We began with a 65-residue minibinder resting two helices against its target, a Pseudomonas acyloxyacyl hydrolase.

The target sequence, possibly a single domain: MKKNILSVLVFCAVCNGAQAVELSGALGATSQGGLTARAALGFNWDKAWLESSTGKLTGYWDLGYTYWESGKEAGARHSLSFAPVFVYEFGQGDIKPFIEAGVGVAMFSGTNAGDQKFGSSFNFEDRIGAGLKFGDTQKVGVRATHYSNAGIKEPNDGIESYALFYSHSI

The starting binder: SYLIELVKRVLDKMAKLINQMIDTMIKEGATANDIGIPAGLIAIYIRLKQFLKRLEEEEAREKNQ

Computed backbone of the complex, before any changes:
């Protein structure tokens, strides 16, 4: 328990500039049809760029847990991921479309998941997504993520999750 | 192609923003957030540049057919 508390404190210190915390969930599928389920905390930045009448660029630190359904190459797997995620929000209204992108890291509970082999428990996360933001408190959207070790070890098939997600301020 | 030119324009805007963030760090000092955020944008830039390279290679292959 003490080590888990220290890990949380370290992440909180890194995200000390965040104004709000969001809790999110996502349900999705891999390219091979396996179920994915994700729960995450988002620590919003208090910074913005490219501000105009069109919109603005902002972002958050994303800390997530993903469940990966068993498949041909693996039993059930678990991953922890961490990424800076950039978000471009369109418009100024109560309902704002947005797009997001991020590159981060993940640790898997094995060197494989579903039908795929990675060669390593450590992998990079590439993320893109789009959705709608309501009243600065809620988001709904679609997201594609890709995990691979960038050729550090073989095999490196990588794995994708294509998901629907919902987040709410807490 | 149109997609290649769009990606190039996005990369150019990203490069300018990255430089702006770095300039701010030099002038005002850096926190952990101040370092991690431009590092994240650089990582996205690299991924998009790799994508551009694949698009350009695909276009070259089509010209050789």
């Amino acid at each position: 328990m003490k080590k888990n508390i220290l890990s949380v404190l370290v992440f909180c210190a890194v995200c000390n500039g965040a104004q709000a915390v969001e809790l999110s969930g996502a349900l999705g599928a891999t390219s091979q049809g396996g179920l994915t389920a994700r729960a995450a905390l988002g620590f919003n930045w208090d910074k913005a760029w490219l501000e105009s009448s069109t919109g603005k660029l902002t972002g958050y630190w994303d800390l997530g847990y993903t469940y990966w359904e068993s498949g041909k190459e693996a039993g059930a797997r678990h991953s922890l991921s961490f990424a800076p995620v950039f978000v471009y929000e369109f418009g100024q209204g109560d309902i704002k479309p947005f797009i997001e992108a991020g590159v981060g890291v993940a640790m898997f509970s094995g060197t494989n998941a579903g039908d795929q082999k990675f060669g390593s428990s450590f992998n990079f996360e590439d993320r893109i997504g789009a959705g709608l933001k309501f009243g600065d408190t809620q988001k709904v959207g679609v997201r594609a993520t890709h995990y691979s070790n960038a050729g550090i070890k073989e095999p490196n098939d990588g794995i994708e999750s294509y998901a629907l997600f919902y987040s709410h301020s807490i | 192609s149109y997609l290649i030119e769009l990606v190039k324009r996005v990369l150019d805007k990203m490069a300018k923003l990255i430089n702006q963030m770095i300039d701010t760090m030099i002038k005002e000092g850096a926190t952990a957030n101040d370092i991690g955020i431009p590092a994240g944008l650089i990582a996205i830039y690299i991924r998009l540049k790799q994508f551009l390279k694949r698009l350009e290679e695909e276009e070259a292959r089509e010209k050789n057919q």

All structures and outcomes here were predicted by computation, and none was measured.

From the binder's first helix, L17 lay against target W49 and L50, and M21 against W49. From the second, I37, L41, A43 and I44 covered a hydrophobic strand surface including target W45, F86 and V103. Binder N33 hydrogen-bonded to target W61, while binder D34 and R47 formed salt bridges with target K47 and D126, respectively.

Throughout, mutated residues belong to the binder and their contact partners to the target.

## Round 1

M14→I + K49→R + K53→R changed three residues with no lasting target contact. The set was predicted to be tolerated, and the starting design remained the running best. The replacements also stayed off the interface, which probably explains the indifference.

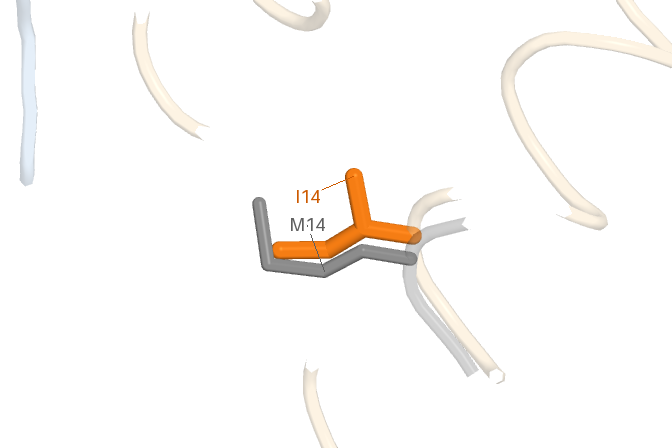
M14→I, with no target residue near enough to draw; close-ups show old side chains in gray, new ones in orange and target residues in blue. Dashes in these pictures mark polar contacts in a single prediction; the description keeps to bonds found in a majority of the models.

## Round 2

M21→H + N33→G + R47→Y replaced the partners of target W49, W61 and the V103/D126 pair. Predicted binding was greatly reduced. No reliable pose emerged, though giving up both a hydrogen-bonding amide and a salt bridge was a plausible cause.

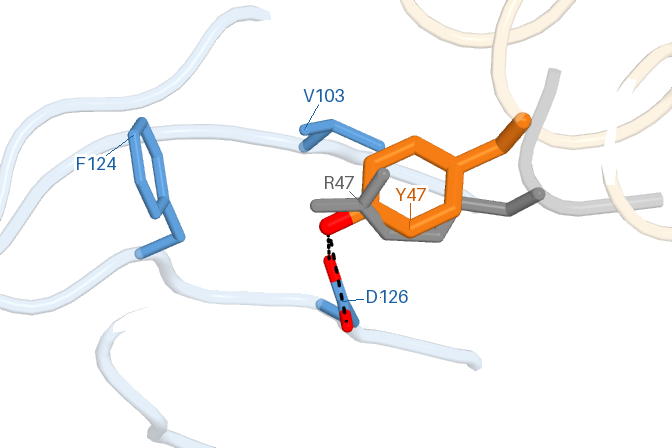
R47→Y beside target V103, F124 and D126.

## Round 3

Next came I37→L + G40→D + A43→I. I37 had touched W45, W49 and F86, G40 had grazed P84 and F86, and A43 had met V103. The result was a large predicted loss, with the binder's placement uncertain. Aspartate may have forced charge into a tight, nonpolar spot.

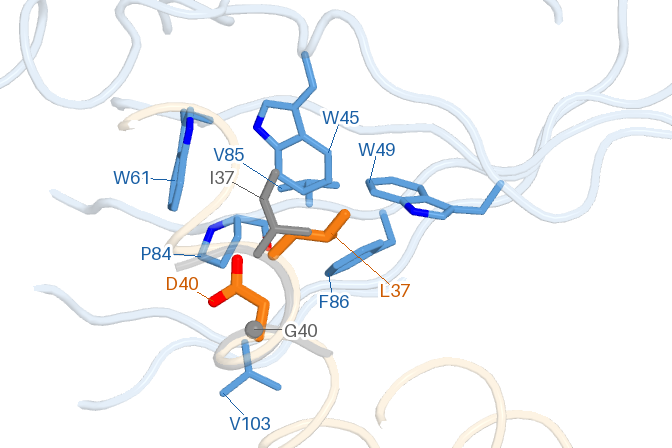
I37→L and G40→D, overlaid on the earlier pose, near target W45, P84 and F86.

## Round 4

I37→L + A43→V + R47→K altered contacts with the same aromatic cluster, V103 and D126. The variant badly underperformed in silico and could not be placed reliably. Since hydrophobicity and charge were conserved, shape and reach probably mattered.

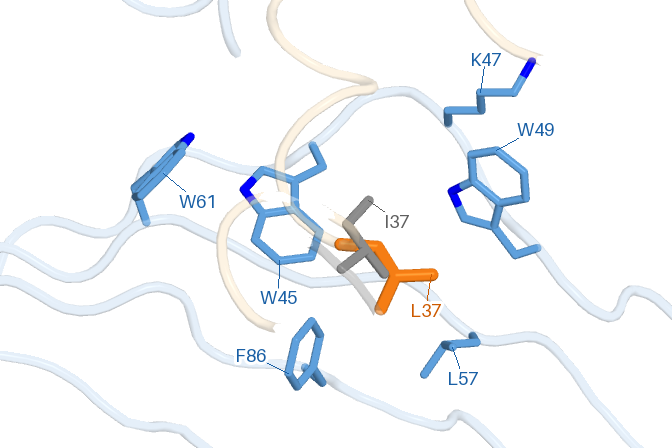
I37→L among target W45, W49 and F86.

## Round 5

L17→F + N33→D + L41→F changed the leucines against W49, L50 and F86, plus the hydrogen-bond partner of W61. This was predicted to be highly damaging. Without a trustworthy pose, crowding by the new rings remained only a guess.

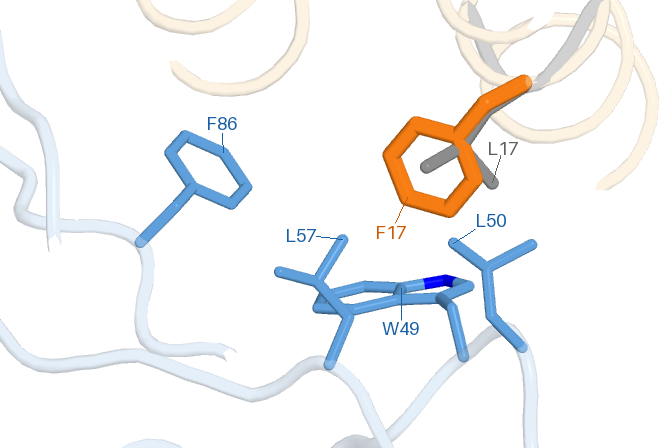
L17→F, overlaid on the earlier pose, near target W49, L50, L57 and F86.

## Round 6

L17→M + G40→L + L41→I + R47→L involved those same leucines, the glycine skimming P84 and F86, and the arginine paired with D126. Predicted binding was sharply reduced, leaving no dependable pose. Bulk at position 40 or the missing charge could have contributed.

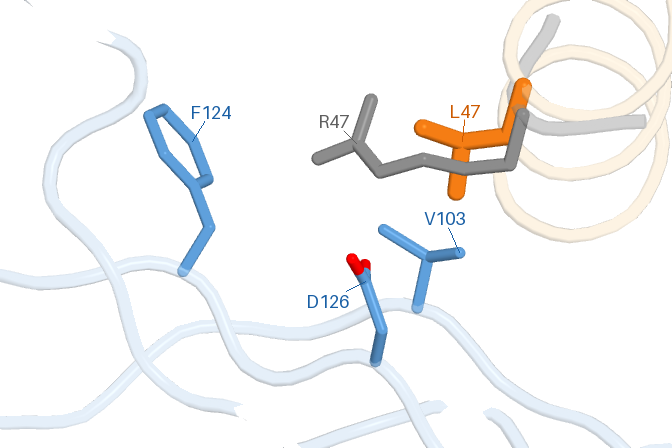
R47→L, overlaid on the earlier pose, beside target V103, F124 and D126.

## Round 7

In Y2→W + N33→I + K49→R + E62→R, only N33 had a steady partner, W61. The set was predicted to be advantageous and became the running best. I33 now leaned on W61 in place of the hydrogen bond, and binder D34 lost its bridge to target K47. Isoleucine can suit an indole ring, but the other mutations, though still out of contact, could have supplied the gain.

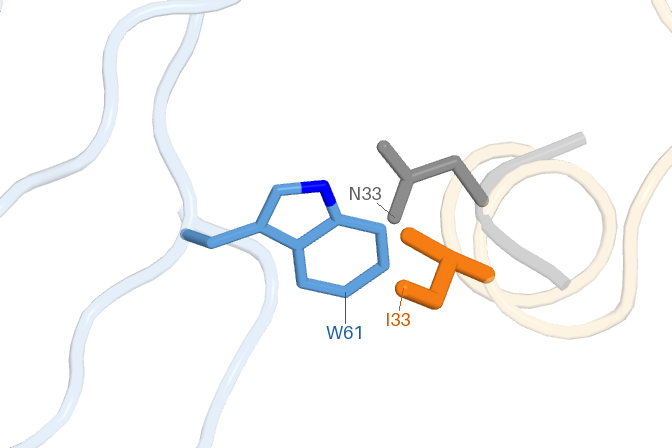
N33→I beside target W61, with the old binder overlaid on the new pose.

## Round 8

I33→F + I37→V changed two residues touching W61, with I37 also meeting W45 and F86. The variant was expected to be a weaker binder. F33 still reached W61, but V37 kept only W45 and F86, suggesting that the shorter side chain underfilled its site.

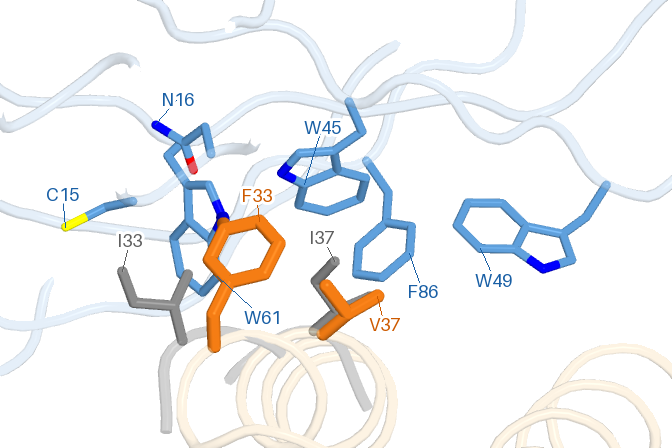
I37→V and I33→F among target W45, W49, W61 and F86.

## Round 9

V10→L + D12→P altered two first-helix positions away from the interface. The pair outperformed the running best in silico and was carried forward. Neither new residue engaged the target, so contacts did not explain the gain, a surprising one given that proline usually disrupts helices.

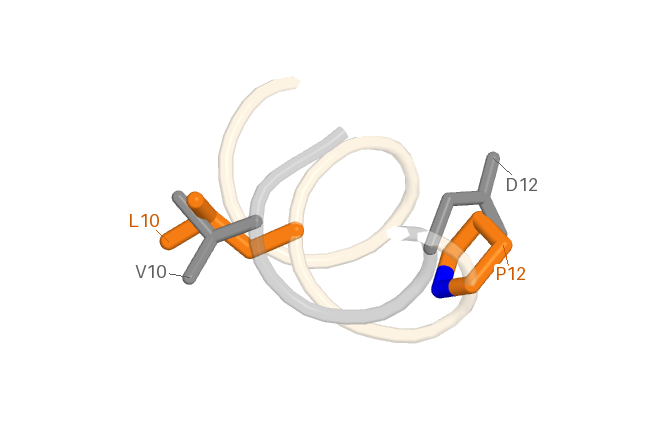
V10→L and D12→P, with no target residue close enough to draw.

## Round 10

M21→V + L41→Y replaced side chains resting on W49 and F86. A large predicted loss followed, with no convincing pose. Valine may have fallen short of W49, or tyrosine may have crowded F86.

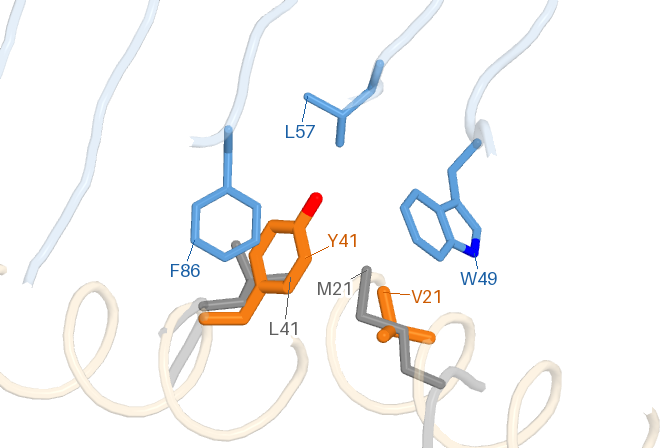
L41→Y and M21→V near target W49, L57 and F86.

## Round 11

A15→S + I33→N + I46→M changed the isoleucine on W61 and two noncontacting residues. Predicted binding was greatly reduced. N33 regained its hydrogen bond and D34 its salt bridge, while I37 lost W61. These modest shifts hardly explained so large a drop, and S15 and M46, still without partners, might have affected the binder's fold.

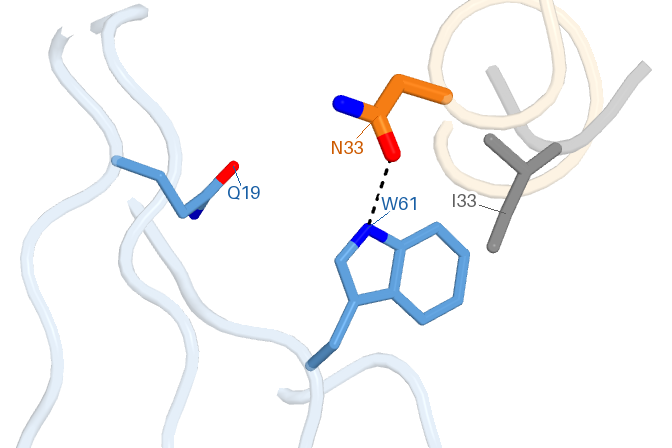
I33→N near target Q19 and W61, with the old binder overlaid on the new pose.

## Round 12

Before L17→V + G36→K + R47→L, L17 touched W49, G36 brushed W61 and P84, and R47 met V103 and D126. The combination was predicted to be severely damaging. Its pose was unresolved, but leucine could not have preserved the salt bridge, one likely cost.

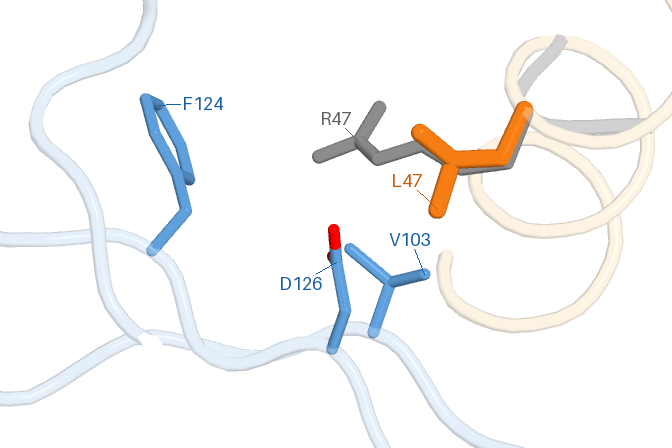
R47→L, superimposed on the earlier pose, with target V103, F124 and D126.

## Round 13

G36→Q + I37→Y enlarged that glycine and the isoleucine against W45, W61 and F86. This variant underperformed in silico. Both new residues hydrogen-bonded to target N16; Q36 also bonded to and lay against W61, while Y37 met W45, K47 and W49. Binder I33 lost W61, so the added polar contacts may have displaced better packing.

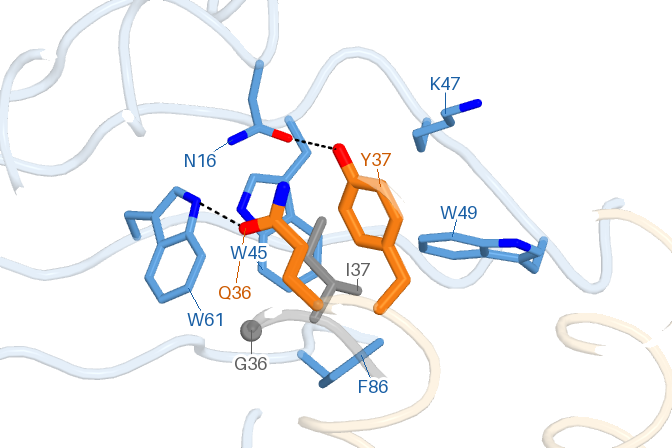
I37→Y and G36→Q among target N16, W45, W49 and W61.

## Round 14

M21→Y + I33→Y + I44→N + R47→H changed the partners of W49, W61 and D126, along with I44, which covered F86, A101 and G102. The result was expected to be a much weaker binder. No pose was credible; a polar asparagine facing that hydrophobic patch was one of several suspects.

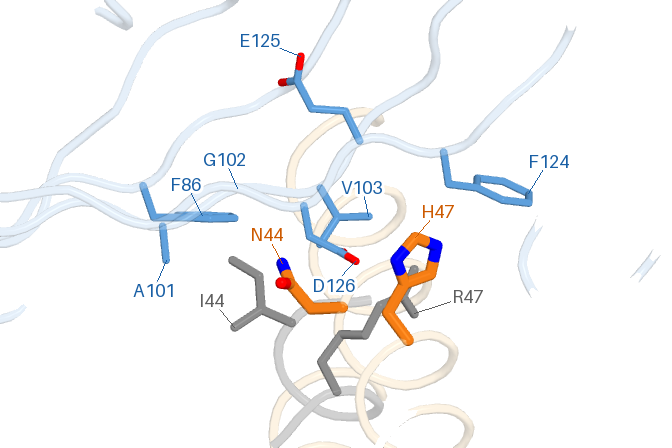
I44→N and R47→H near target F86, A101, G102 and D126.

## Round 15

In G40→S + A43→L + F51→A + R62→E, G40 had lightly met P84, F86 and V103, A43 had rested on V103, and the others lacked steady partners. The predicted loss was large, and the placement unclear. Larger side chains at 40 and 43 may have held the helix off the strands.

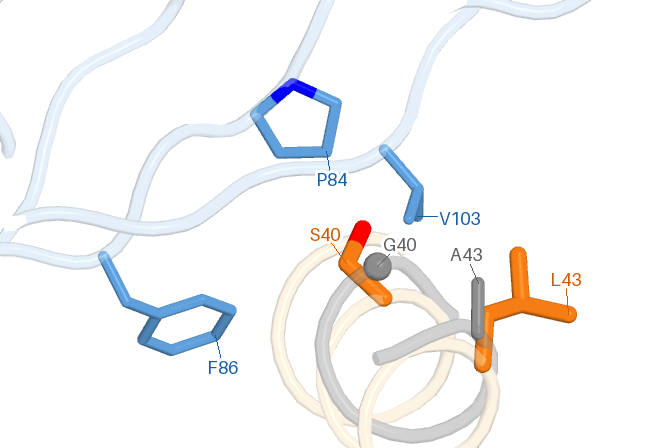
G40→S and A43→L beside target P84, F86 and V103.

## Round 16

L17→R + I33→L + I37→M + L41→F reworked the contacts with W45, W49, W61 and F86. It underperformed heavily in silico. The binder shifted: L33, M37 and F41 found aromatic partners, and binder T31 and D34 hydrogen-bonded to target D46, but R17 held nothing. I44 left A101 and G102, and R47 stopped packing against D126, suggesting that the new contacts could not replace the original seating.

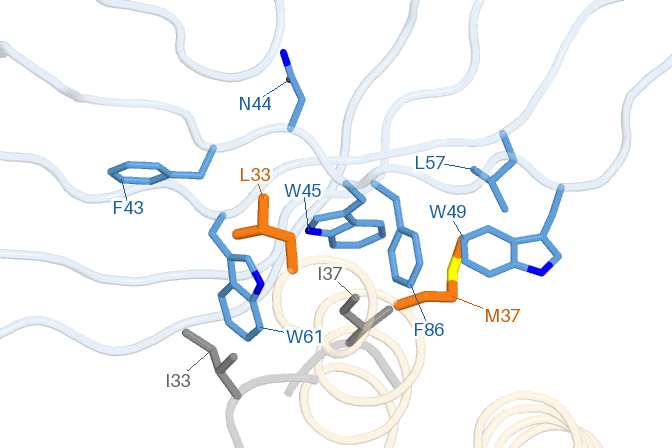
I37→M and I33→L among target W45, W49, W61 and F86.

## Round 17

M21→L + I33→L + I37→W + I44→F changed residues covering those same aromatics, plus A101 and G102. Predicted binding was reduced. L21 kept W49, L33 made only glancing contacts, W37 reached L57 and T58, and F44 added V103. The bigger rings probably drove an accompanying shift, which pulled binder L17 off W49 and brought binder D34 near the like-charged target D46.

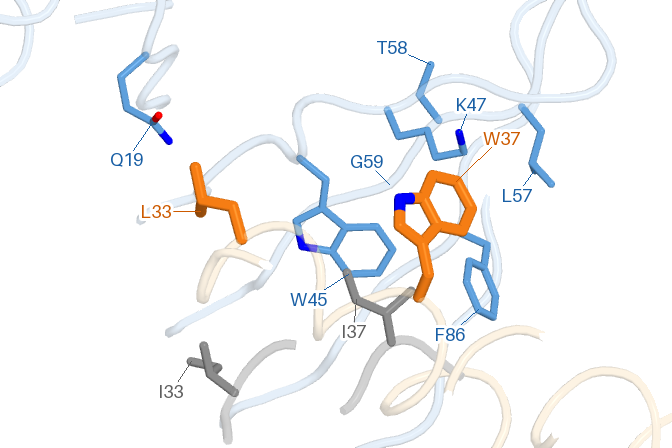
I37→W and I33→L near target W45, K47, L57, T58 and F86.

## Round 18

I33→N + P38→A + A39→G changed the isoleucine on W61 and two second-helix residues without steady contacts. Predicted binding was improved, making this the running best. The W61 hydrogen bond and the D34 salt bridge returned, and I37 lost W61, just as in round 11. The opposite outcomes therefore pointed to the accompanying mutations. Neither A38 nor G39 engaged the target, but removing proline may have steadied the helix.

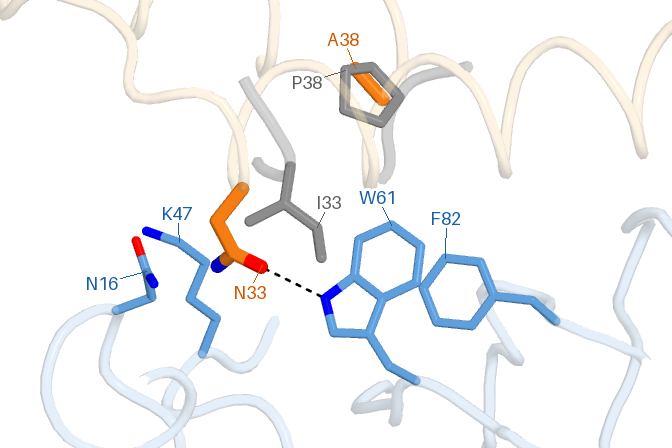
I33→N and P38→A near target N16, K47, W61 and F82.

## The overall best

The best design came from round 18: SWLIELVKRLLPKMAKLINQMIDTMIKEGATANDIGIAGGLIAIYIRLRQFLKRLEEEEARRKNQ

It carried Y2→W + V10→L + D12→P + P38→A + A39→G + K49→R + E62→R and was expected to be a much stronger binder than the start, with a confidently modelled interface. None of these mutations steadily touched the target, and none was tested alone; they may have helped by shaping the scaffold.

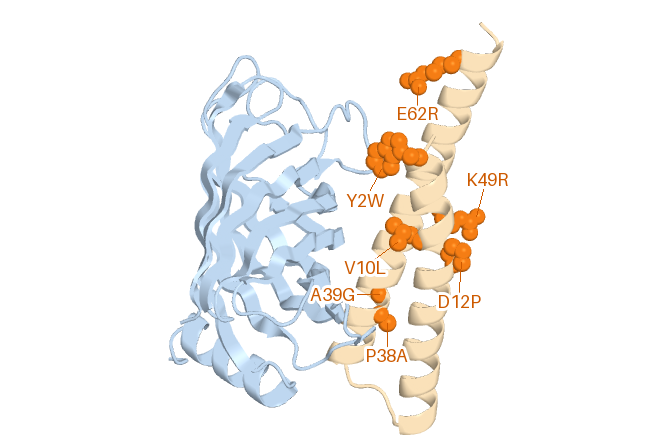
The final complex, with the target pale blue, the binder pale orange and side chains differing from the start as orange spheres.

So what did this target want? The predictions favored medium-sized hydrophobic side chains on its aromatic surface: binder L17 and M21 on target W49, I37 among W45, W49 and F86, L41 on F86, and I44 over F86, A101 and G102. They favored small residues at binder positions 36, 40 and 43, and arginine at 47 to pair with target D126. Binder position 33 could meet W61 with asparagine or isoleucine, with asparagine accompanied by the bridge from binder D34 to target K47.

Although mutations always came in groups, the predictions consistently disfavored sets that put aromatic rings or polar groups into the hydrophobic face, enlarged its small residues, or replaced binder I37 or R47.